The target was the DUF6431 domain-containing protein from Moorella.

Target sequence, possibly a single domain: MQLIFYTTVSPEEYCRQGKNFPFPKLDYCPNCRIKVPPQKHGFFDRNAITADFSGRILIRRYYCQYCHTTFSYLPSFCLPHFQYWLE

Starting nanobody (VHH), numbered sequentially along the chain: QVQLVESGGGSVQPGGSLRLSCVVSGYSISDLNPGWFRQVPGKGLEWVSGIVYKNGGTYYADSVKGRFTISQDNAKNTVYLQMNSLKPEDTAMYYCAALRDYSGYYYYEVYWGKGTQVTVSS

In silico complex, binder last:
């Protein structure tokens, strides 16, 4: 399961800020739907290849203490052609 | 829990056709934005096609326009990708994906299938 936050920040700027990136506050669990902010659960790195960027990026993870699941919190530039899905 | 299961992959000669299916469970496909992506090992994920639930519009990558057709059957909760005039460069793992849109929020949920292999070779 992945949760995507919308951002206009470029992949280069996202990478520059690293762990200091001001991730939008998450206020629910996408698995169990409880309206309680999940716990931060570190980062992992992965390859990100877009039309205008190729490199490794850090991905925030969260843990829900109520359903005991972990999930990834990704910037919207990770999904190619995301803008077609927002219409 | 939303689940996506692809099928219909396989091997075919250049110029051939395949139809991929993606069965959705746990949520209505009519309320999602379904799409197809593909990946060649060592390359980035490439968007292939999508349906925007808001207007029902279908969209295609330039590399597949005129050859591929995306459609959905709401009664079967299934998304299709009809692939005609297949080329060796269409060889990839094909993934079904669906985006759940939260109007007025900053968050979007993406659900992925496990993929189905398509191989186009002589």
């Amino acid at each position: 399961m992945q949760l995507i936050f919308y951002t206009t920040v470029s992949p280069e700027e996202y990478c520059r800020q690293g762990k200091n990136f001001p991730f939008p506050k998450l206020d629910y669990c996408p698995n169990c739907r409880i309206k309680v902010p999940p716990q931060k659960h570190g980062f992992f790195d992965r390859n990100a290849i877009t039309a205008d960027f190729s490199g490794r990026i850090l991905i925030r993870r969260y843990y829900c203490q109520y359903c005991h699941t972990t999930f990834s919190y990704l910037p919207s530039f990770c999904l190619p052609h995301f803008q077609y899905w927002l219409e | 829990q939303v689940q996506l299961v692809e099928s219909g992959g396989g091997s075919v000669q250049p110029g051939g056709s395949l139809r991929l299916s993606c069965v959705v469970s746990g949520y209505s496909i009519s309320d999602l934005n379904p799409g197809w992506f593909r990946q060649v090992p060592g390359k980035g994920l490439e968007w292939v096609s999508g349906i925007v639930y808001k207007n029902g519009g279908t969209y295609y990558a330039d590399s597949v326009k005129g050859r591929f057709t995306i459609s959905q059957d709401n009664a079967k909760n299934t998304v299709y990708l009809q692939m005609n005039s297949l080329k060796p460069e269409d060889t990839a793992m094909y993934y079904c994906a669906a985006l759940r849109d939260y109007s007025g929020y900053y968050y979007y949920e993406v659900y992925w299938g496990k993929g189905t292999q398509v191989t186009v070779s002589s």

All structures and binding outcomes described here were computed, and none was measured in an experiment.

## Trial 1: Asn33Gln

Binder Asn33, in CDR1, rested against Trp85 in a target helix. The Asn33Gln variant was predicted to associate less readily than the starting design, which remained the baseline. No reliable bound structure emerged. Glutamine keeps the amide but adds a methylene, so the longer side chain may have fitted poorly beside the tryptophan.

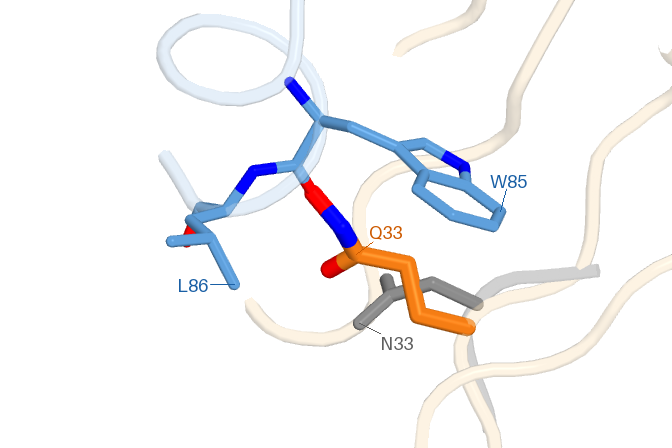
Asn33Gln near target Trp85 and Leu86, with the old side chain in gray, the new one in orange and target residues in blue. Only one of the repeated predictions is pictured each time, with dashes for its possible hydrogen bonds; the text goes by what most predictions agree on, which may be fewer bonds.

## Trial 2: Val110Leu

Binder Val110, in CDR3, formed a backbone hydrogen bond with target Gln2 and lay against Ile4 in the same strand. Predicted affinity went up with Val110Leu, which became the baseline. Leucine kept both interactions and also packed against target Gln2 and Leu79. Its longer reach probably filled nonpolar space, outweighing the loss of binder Lys54's contact with target Glu87 and binder Tyr111's hydrogen bond to target Arg33.

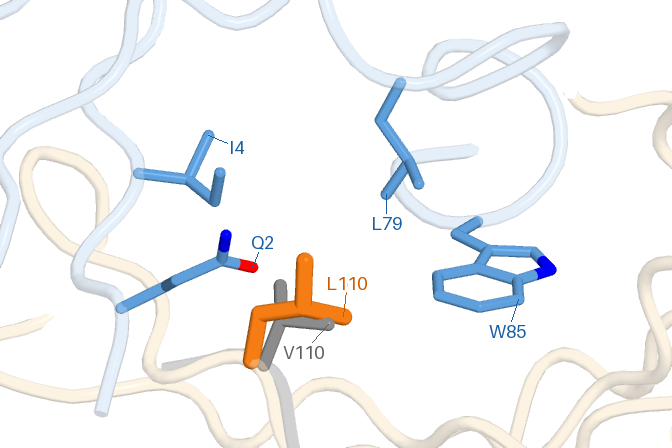
Val110Leu with target Gln2, Ile4, Leu79 and Trp85.

## Trial 3: Leu110Tyr

Binder Leu110 paired with the backbone of target Gln2, and its side chain touched Gln2, Ile4 and Leu79. For Leu110Tyr, the predicted outcome was a large loss of affinity, and leucine was retained. The variant could not be placed on the target with confidence. A rigid, hydroxyl-bearing ring was probably too bulky for this space.

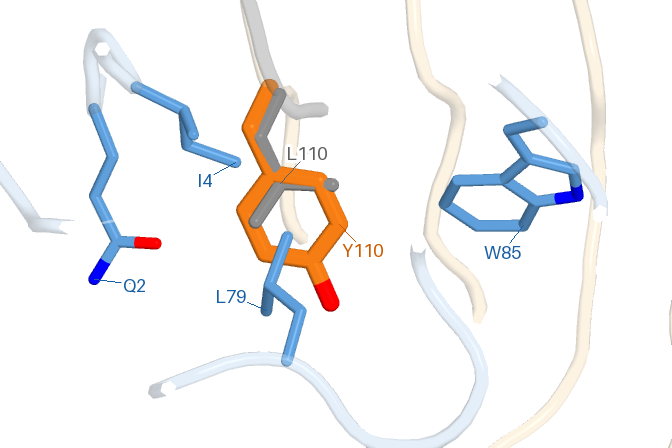
Leu110Tyr with target Gln2, Ile4, Leu79 and Trp85.

## Trial 4: Pro34Ile/Ala98Arg

Binder Pro34, in CDR1, only grazed target Trp85, and Ala98, in CDR3, had no persistent target contact. Together, Pro34Ile/Ala98Arg were predicted to reduce binding severely, and neither was kept. No dependable complex was obtained. Replacing a proline or introducing a long, charged side chain could have disturbed the binder's loops, but the two effects could not be separated.

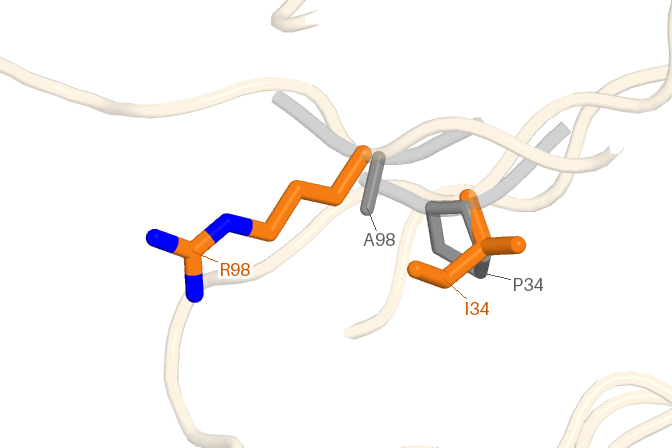
Pro34Ile/Ala98Arg laid onto the earlier design's pose, with no target residue near enough to draw.

## Trial 5: Leu110Ile

Leu110Ile replaced the binder leucine lying against target Gln2, Ile4 and Leu79 with its isomer. The variant was expected to bind far worse, so the baseline stood. Its binding mode was unresolved. Since size and hydrophobicity were essentially unchanged, shape was the likely cause. Branching next to the backbone could not be the whole explanation, because the original valine shares that feature.

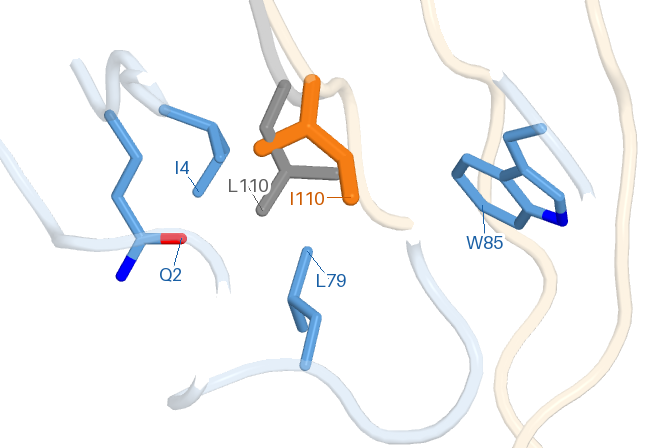
Leu110Ile with target Gln2, Ile4, Leu79 and Trp85.

## Trial 6: Ala97Phe

Binder Ala97, at the base of CDR3, made no regular contact with the target. With Ala97Phe, predicted recognition was about equal to that of the baseline, and the edit was not adopted. The new ring packed on target Trp85, binder Val52 reached target Tyr84, and binder Tyr106 formed a backbone hydrogen bond with target Tyr6. However, binder Phe37 lost target Trp85, and binder Leu110 and Trp112 lost target Leu79. The gains and losses appeared to cancel.

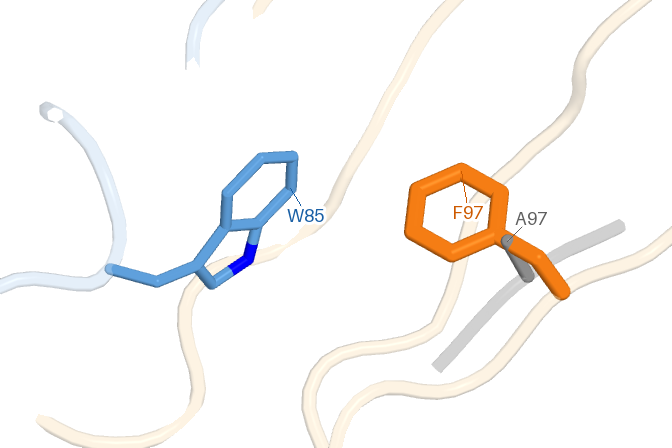
Ala97Phe beside target Trp85.

## Trial 7: Tyr107Asp

Binder Tyr107, in CDR3, lay against target Leu3, Lys25, Leu26, Tyr28 and Tyr73, and hydrogen-bonded to the Lys25 backbone. The Tyr107Asp variant associated less readily in the prediction and was set aside. Aspartate touched and hydrogen-bonded to target Tyr73 but made none of the ring's other contacts, while binder Val52 gained contact with target Glu87. A carboxylate may have been costly to shield from water in these largely nonpolar surroundings.

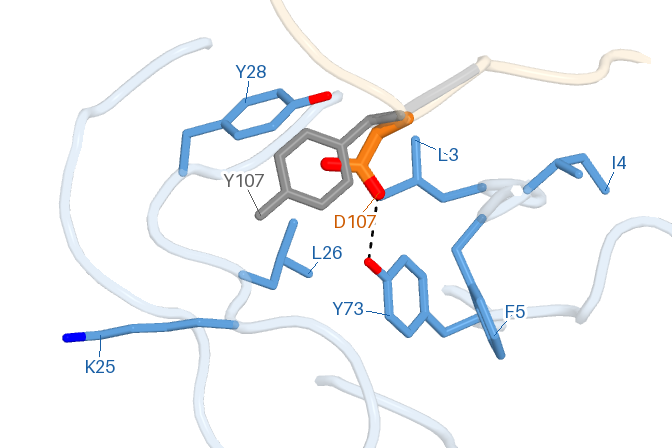
Tyr107Asp with target residues including Leu3, Lys25, Leu26, Tyr28 and Tyr73.

## Trial 8: Leu110Gln

Leu110Gln put an amide where the binder leucine met target Gln2, Ile4 and Leu79. Predicted affinity fell sharply, and the baseline was unchanged. The prediction gave no trustworthy arrangement of the two proteins. Glutamine is fairly close to leucine in size, but its polar end was probably a poor partner for the target's aliphatic side chains.

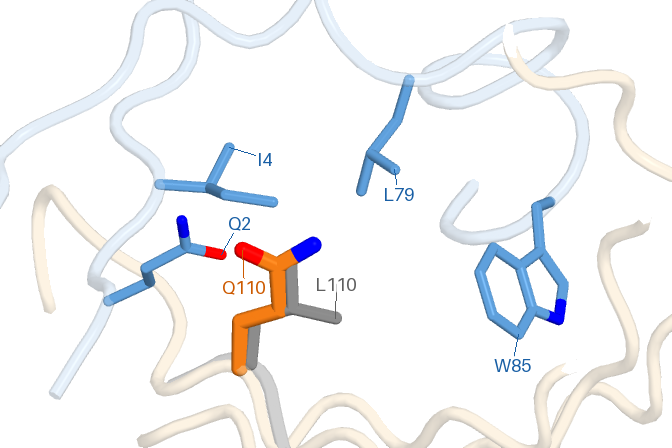
Leu110Gln with target Gln2, Ile4, Leu79 and Trp85.

## Trial 9: Pro34Asn/Leu110Val

Pro34Asn replaced the binder proline at the fringe of target Trp85, and Leu110Val restored the starting residue in place of the leucine touching target Gln2, Ile4 and Leu79. The predicted outcome was a loss of affinity, and both edits were dropped. Asn34 had no lasting target contact. Val110 kept the backbone bond to Gln2 but packed only on Ile4, and binder Asn33 traded packing on target Trp85 for a hydrogen bond to its backbone. The reversion could account for the decline, given trial 2, leaving the effect of Pro34Asn unknown.

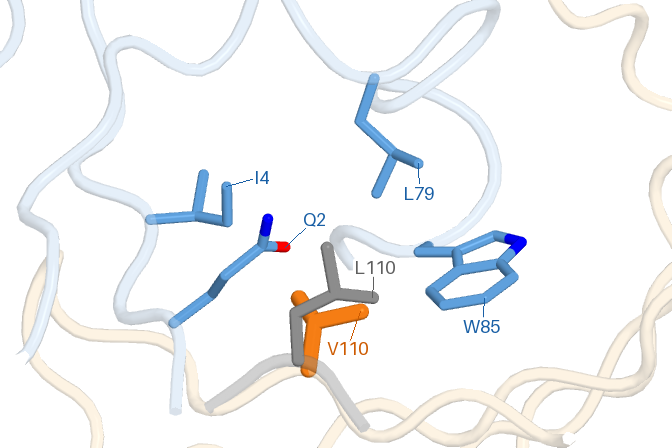
The Leu110Val edit with target Gln2, Ile4, Leu79 and Trp85.

## Trial 10: Leu99Glu

Binder Leu99, in CDR3, sat against target Leu79, Phe82 and Trp85. Leu99Glu was predicted to reduce binding greatly and was not carried forward. No convincing bound structure was found. The edit presumably placed a charge in a hydrophobic cluster that offered nothing to compensate for it.

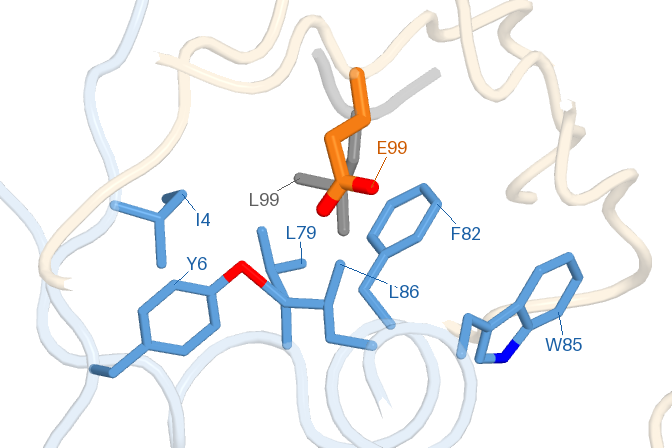
Leu99Glu with target residues including Leu79, Phe82, Trp85 and Leu86.

## Trial 11: Tyr108Glu

Binder Tyr108, in CDR3, hydrogen-bonded through its backbone to that of target Ile4, while its ring lay on target Phe82 and Leu86. The Tyr108Glu variant was expected to bind much worse, and tyrosine stayed. Its position on the target was uncertain. Glutamate could in principle make the same backbone bond, so the likelier cause was the exchange of a ring for a charge against the nonpolar helix surface.

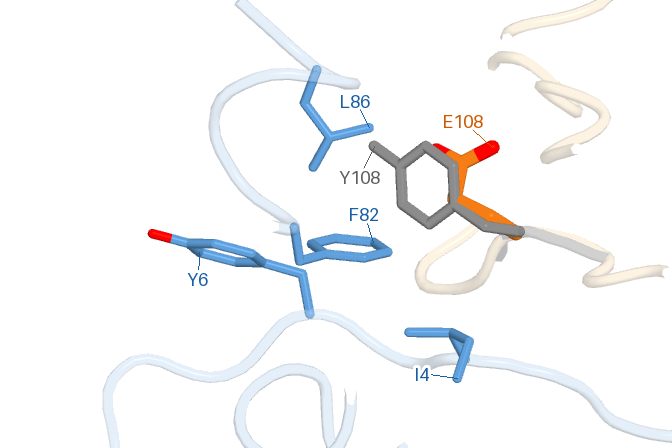
Tyr108Glu with target Ile4, Tyr6, Phe82 and Leu86.

## Trial 12: Ile51Tyr

Binder Ile51, in CDR2, made only marginal contact with target Trp85. Modelled recognition by the Ile51Tyr variant roughly matched the baseline, which was retained. Tyr51 did not engage the target consistently, although binder Tyr106 gained a backbone hydrogen bond with target Tyr6. The position seemed too peripheral for a larger side chain to matter.

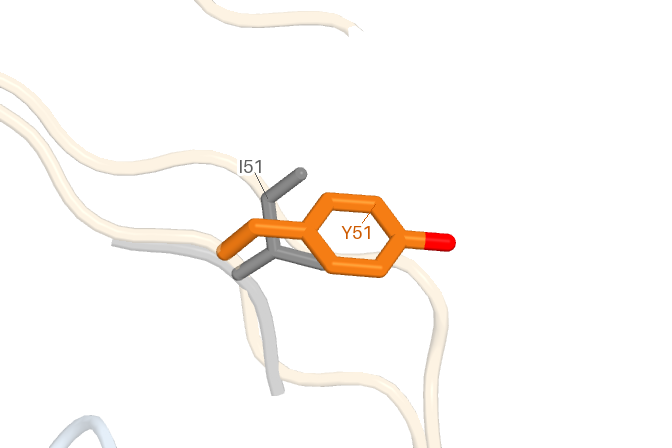
Ile51Tyr, with no target residue near enough to draw.

## Trial 13: Glu109Asp

Binder Glu109, in CDR3, formed a salt bridge with target Arg33, hydrogen-bonded to Tyr28 and lay against Pro30. The Glu109Asp variant was predicted to associate far less readily and was discarded. No well-defined complex resulted. Aspartate preserves the charge but is one methylene shorter, which suggests that the carboxylate needed glutamate's reach to meet its partners.

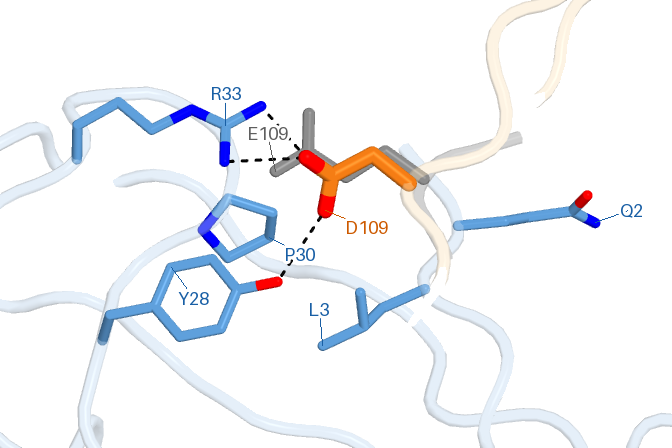
Glu109Asp with target Gln2, Leu3, Tyr28, Pro30 and Arg33.

## Trial 14: Tyr106Phe/Tyr108Thr

In CDR3, binder Tyr106 skimmed target Ile4, Phe5 and Tyr6, while Tyr108 paired with the target Ile4 backbone and covered Phe82 and Leu86. Predicted affinity went down with Tyr106Phe/Tyr108Thr, and the pair was not kept. Phe106 made a backbone hydrogen bond with target Tyr6 and touched Pro24. Thr108 kept its backbone bond and met target Tyr6 and Phe82, but no longer Leu86. Binder Asn33 also lost target Trp85, and binder Tyr107 lost its bond to target Lys25. Poorer coverage of the helix was a plausible cause, although neither edit was tested alone.

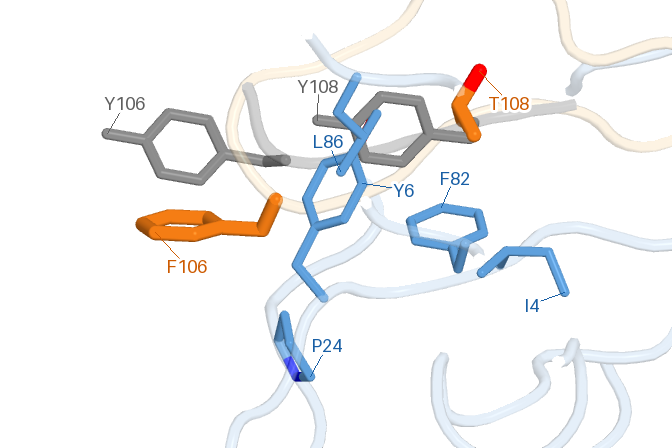
Tyr106Phe/Tyr108Thr with target Ile4, Tyr6, Pro24, Phe82 and Leu86.

## Trial 15: Tyr111Val

Binder Tyr111, at the end of CDR3, rested on target Met1. For Tyr111Val, the predicted outcome was lower affinity, so the baseline held. Valine made no stable target contact, and binder Glu109 touched Met1 instead. Binder Tyr102 and Tyr107 no longer packed on target Tyr28, and Glu109 lost its hydrogen bond to it. The ring at 111 may therefore have helped position the rest of CDR3, a role that new contacts elsewhere did not appear to replace.

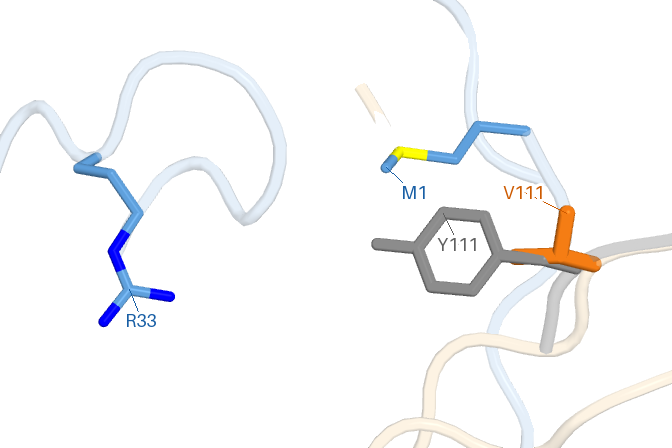
Tyr111Val with target Met1 and Arg33.

## Trial 16: Ala97Phe/Ser103Gln

Neither Ala97 nor Ser103, both in the binder's CDR3, touched the target consistently. Ala97Phe/Ser103Gln was predicted to enhance binding and became the baseline, with Leu110 carried along. Phe97 packed on target Trp85, with the same packing losses as in trial 6, while Gln103 only brushed target Asp27. Hydrogen bonds appeared from binder Gln1 to target Asn31 and from binder Tyr111 to target Arg33. Because Ala97Phe alone had been neutral, Ser103Gln appeared to make the difference, possibly in cooperation with it. Its own light contact did not explain the gain.

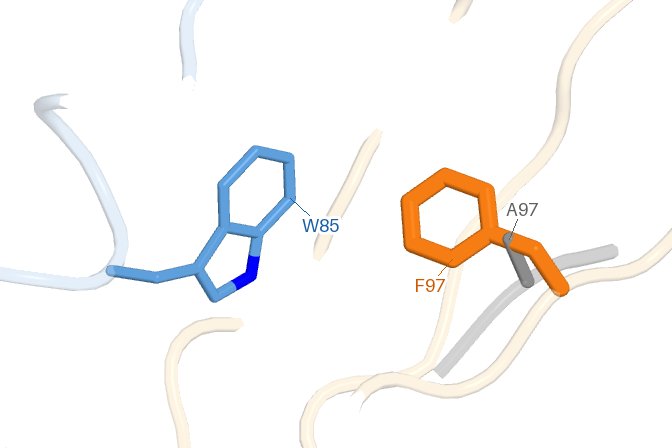
The Ala97Phe edit beside target Trp85.

## Trial 17: Ile51Val/Glu109Asp

Binder Ile51 lay at the edge of target Trp85. Binder Glu109 touched target Leu3, Tyr28 and Pro30, with a hydrogen bond to Tyr28 and a salt bridge to Arg33. The Ile51Val/Glu109Asp variant was expected to bind far worse, and neither edit was adopted. No binding mode could be assigned reliably. Glu109Asp alone had done comparable predicted damage in trial 13, making the shortened acid the probable cause; the effect of Ile51Val remained unknown.

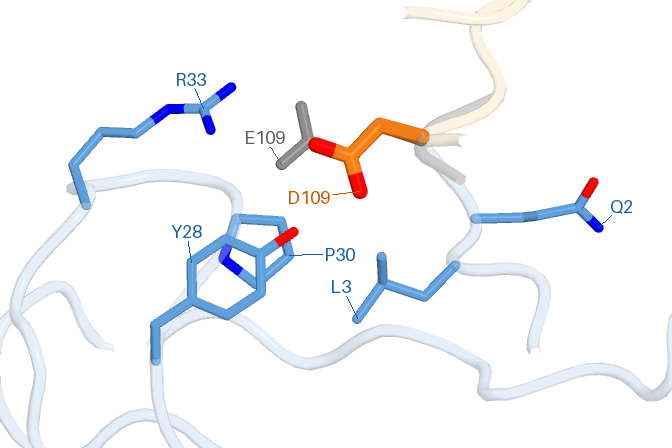
The Glu109Asp edit, with the variant laid onto the earlier design's pose, beside target Gln2, Leu3, Tyr28, Pro30 and Arg33.

## Trial 18: Tyr107Ala

In this baseline, binder Tyr107 packed on target Leu26 and Tyr28 and hydrogen-bonded to Asp27 and the Lys25 backbone. With Tyr107Ala, predicted recognition improved, and the variant became the baseline. Alanine only grazed target Ile4, Phe5 and Tyr73, but binder Tyr102 gained packing on target Leu3 and Leu26 and a backbone hydrogen bond to Tyr28. Binder Glu109 and Tyr111 lost their hydrogen bonds to target Tyr28 and Arg33, respectively, and binder Leu110 lost target Ile4. Removing the ring probably let Tyr102 settle against the target. Aspartate had also removed it in trial 7, but added a charge and was tested in an earlier baseline.

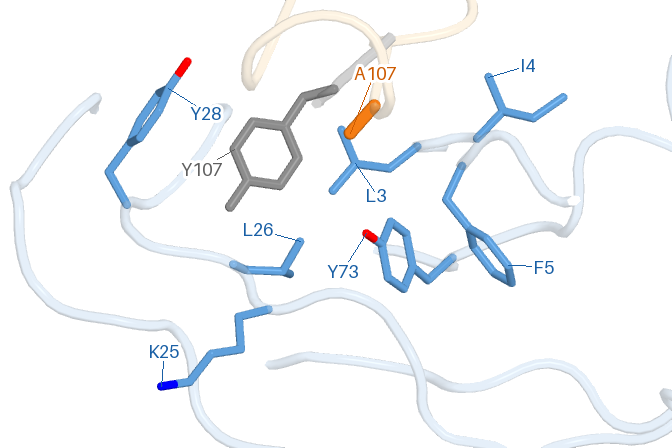
Tyr107Ala with target residues including Ile4, Phe5, Lys25, Leu26, Tyr28 and Tyr73.

## Trial 19: Tyr102Asn

Binder Tyr102, in CDR3, now lay against target Leu3, Leu26, Tyr28 and Pro30, with hydrogen bonding to Tyr28 that involved both backbones. The Tyr102Asn variant was predicted to associate less readily and was not kept. Asparagine retained packing and hydrogen bonding only with Tyr28. Binder Gln103 lost the bonds it had by then formed to the target Lys25 and Asp27 backbones, although Glu109 and Leu110 regained their contacts with target Tyr28 and Ile4. The small amide probably could not replace the ring as an anchor for this loop.

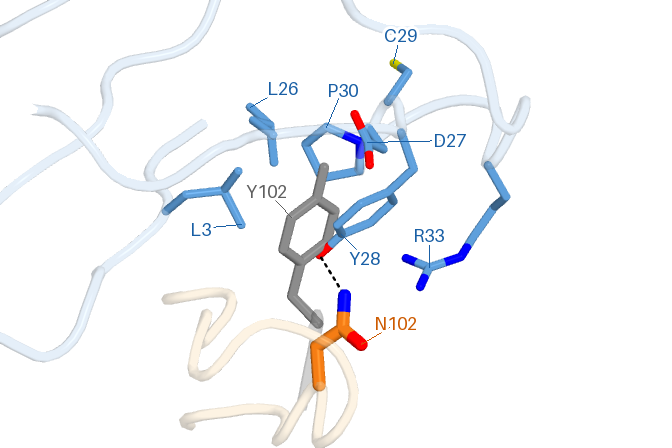
Tyr102Asn with target residues including Leu3, Leu26, Asp27, Tyr28 and Pro30.

## Final design and target preferences

The best design was the trial 18 variant, carrying Ala97Phe/Ser103Gln/Tyr107Ala/Val110Leu. It had a confidently modelled interface and was predicted to bind far better than the starting nanobody.

Final sequence: QVQLVESGGGSVQPGGSLRLSCVVSGYSISDLNPGWFRQVPGKGLEWVSGIVYKNGGTYYADSVKGRFTISQDNAKNTVYLQMNSLKPEDTAMYYCFALRDYQGYYAYELYWGKGTQVTVSS

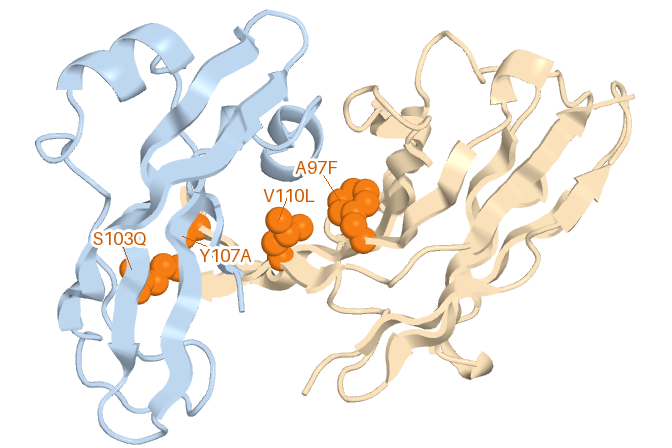
The final complex, with the target in pale blue, the binder in pale orange and side chains that differ from the start as orange spheres.

The predictions favored a CDR3 running alongside the target's N-terminal strand, with the backbones of binder residues 106, 108 and 110 bonded to target Tyr6, Ile4 and Gln2. Leucine was the best residue tried at 110, ahead of valine and far ahead of isoleucine, tyrosine and glutamine. Tyrosine was preferred to valine at 111, against target Met1.

The target surface from Leu79 to Leu86 favored nonpolar and aromatic partners, particularly binder Leu99 and Tyr108. Binder Phe37, Trp47, Val52, Tyr59 and Phe97 also covered it, although Phe97 alone brought no predicted gain. Beside target Trp85, the short Asn33 was preferred to glutamine.

At the target loop from Lys25 to Arg33, the predictions favored an aromatic ring at binder position 102, a small uncharged residue at 107 to leave it room, glutamine at 103 (tested only alongside Phe97) and glutamate at 109 to reach Arg33. They argued against acidic residues at 99, 107 and 108, and against assuming that conservative edits are safe, since Leu110Ile and Glu109Asp each caused a large predicted loss.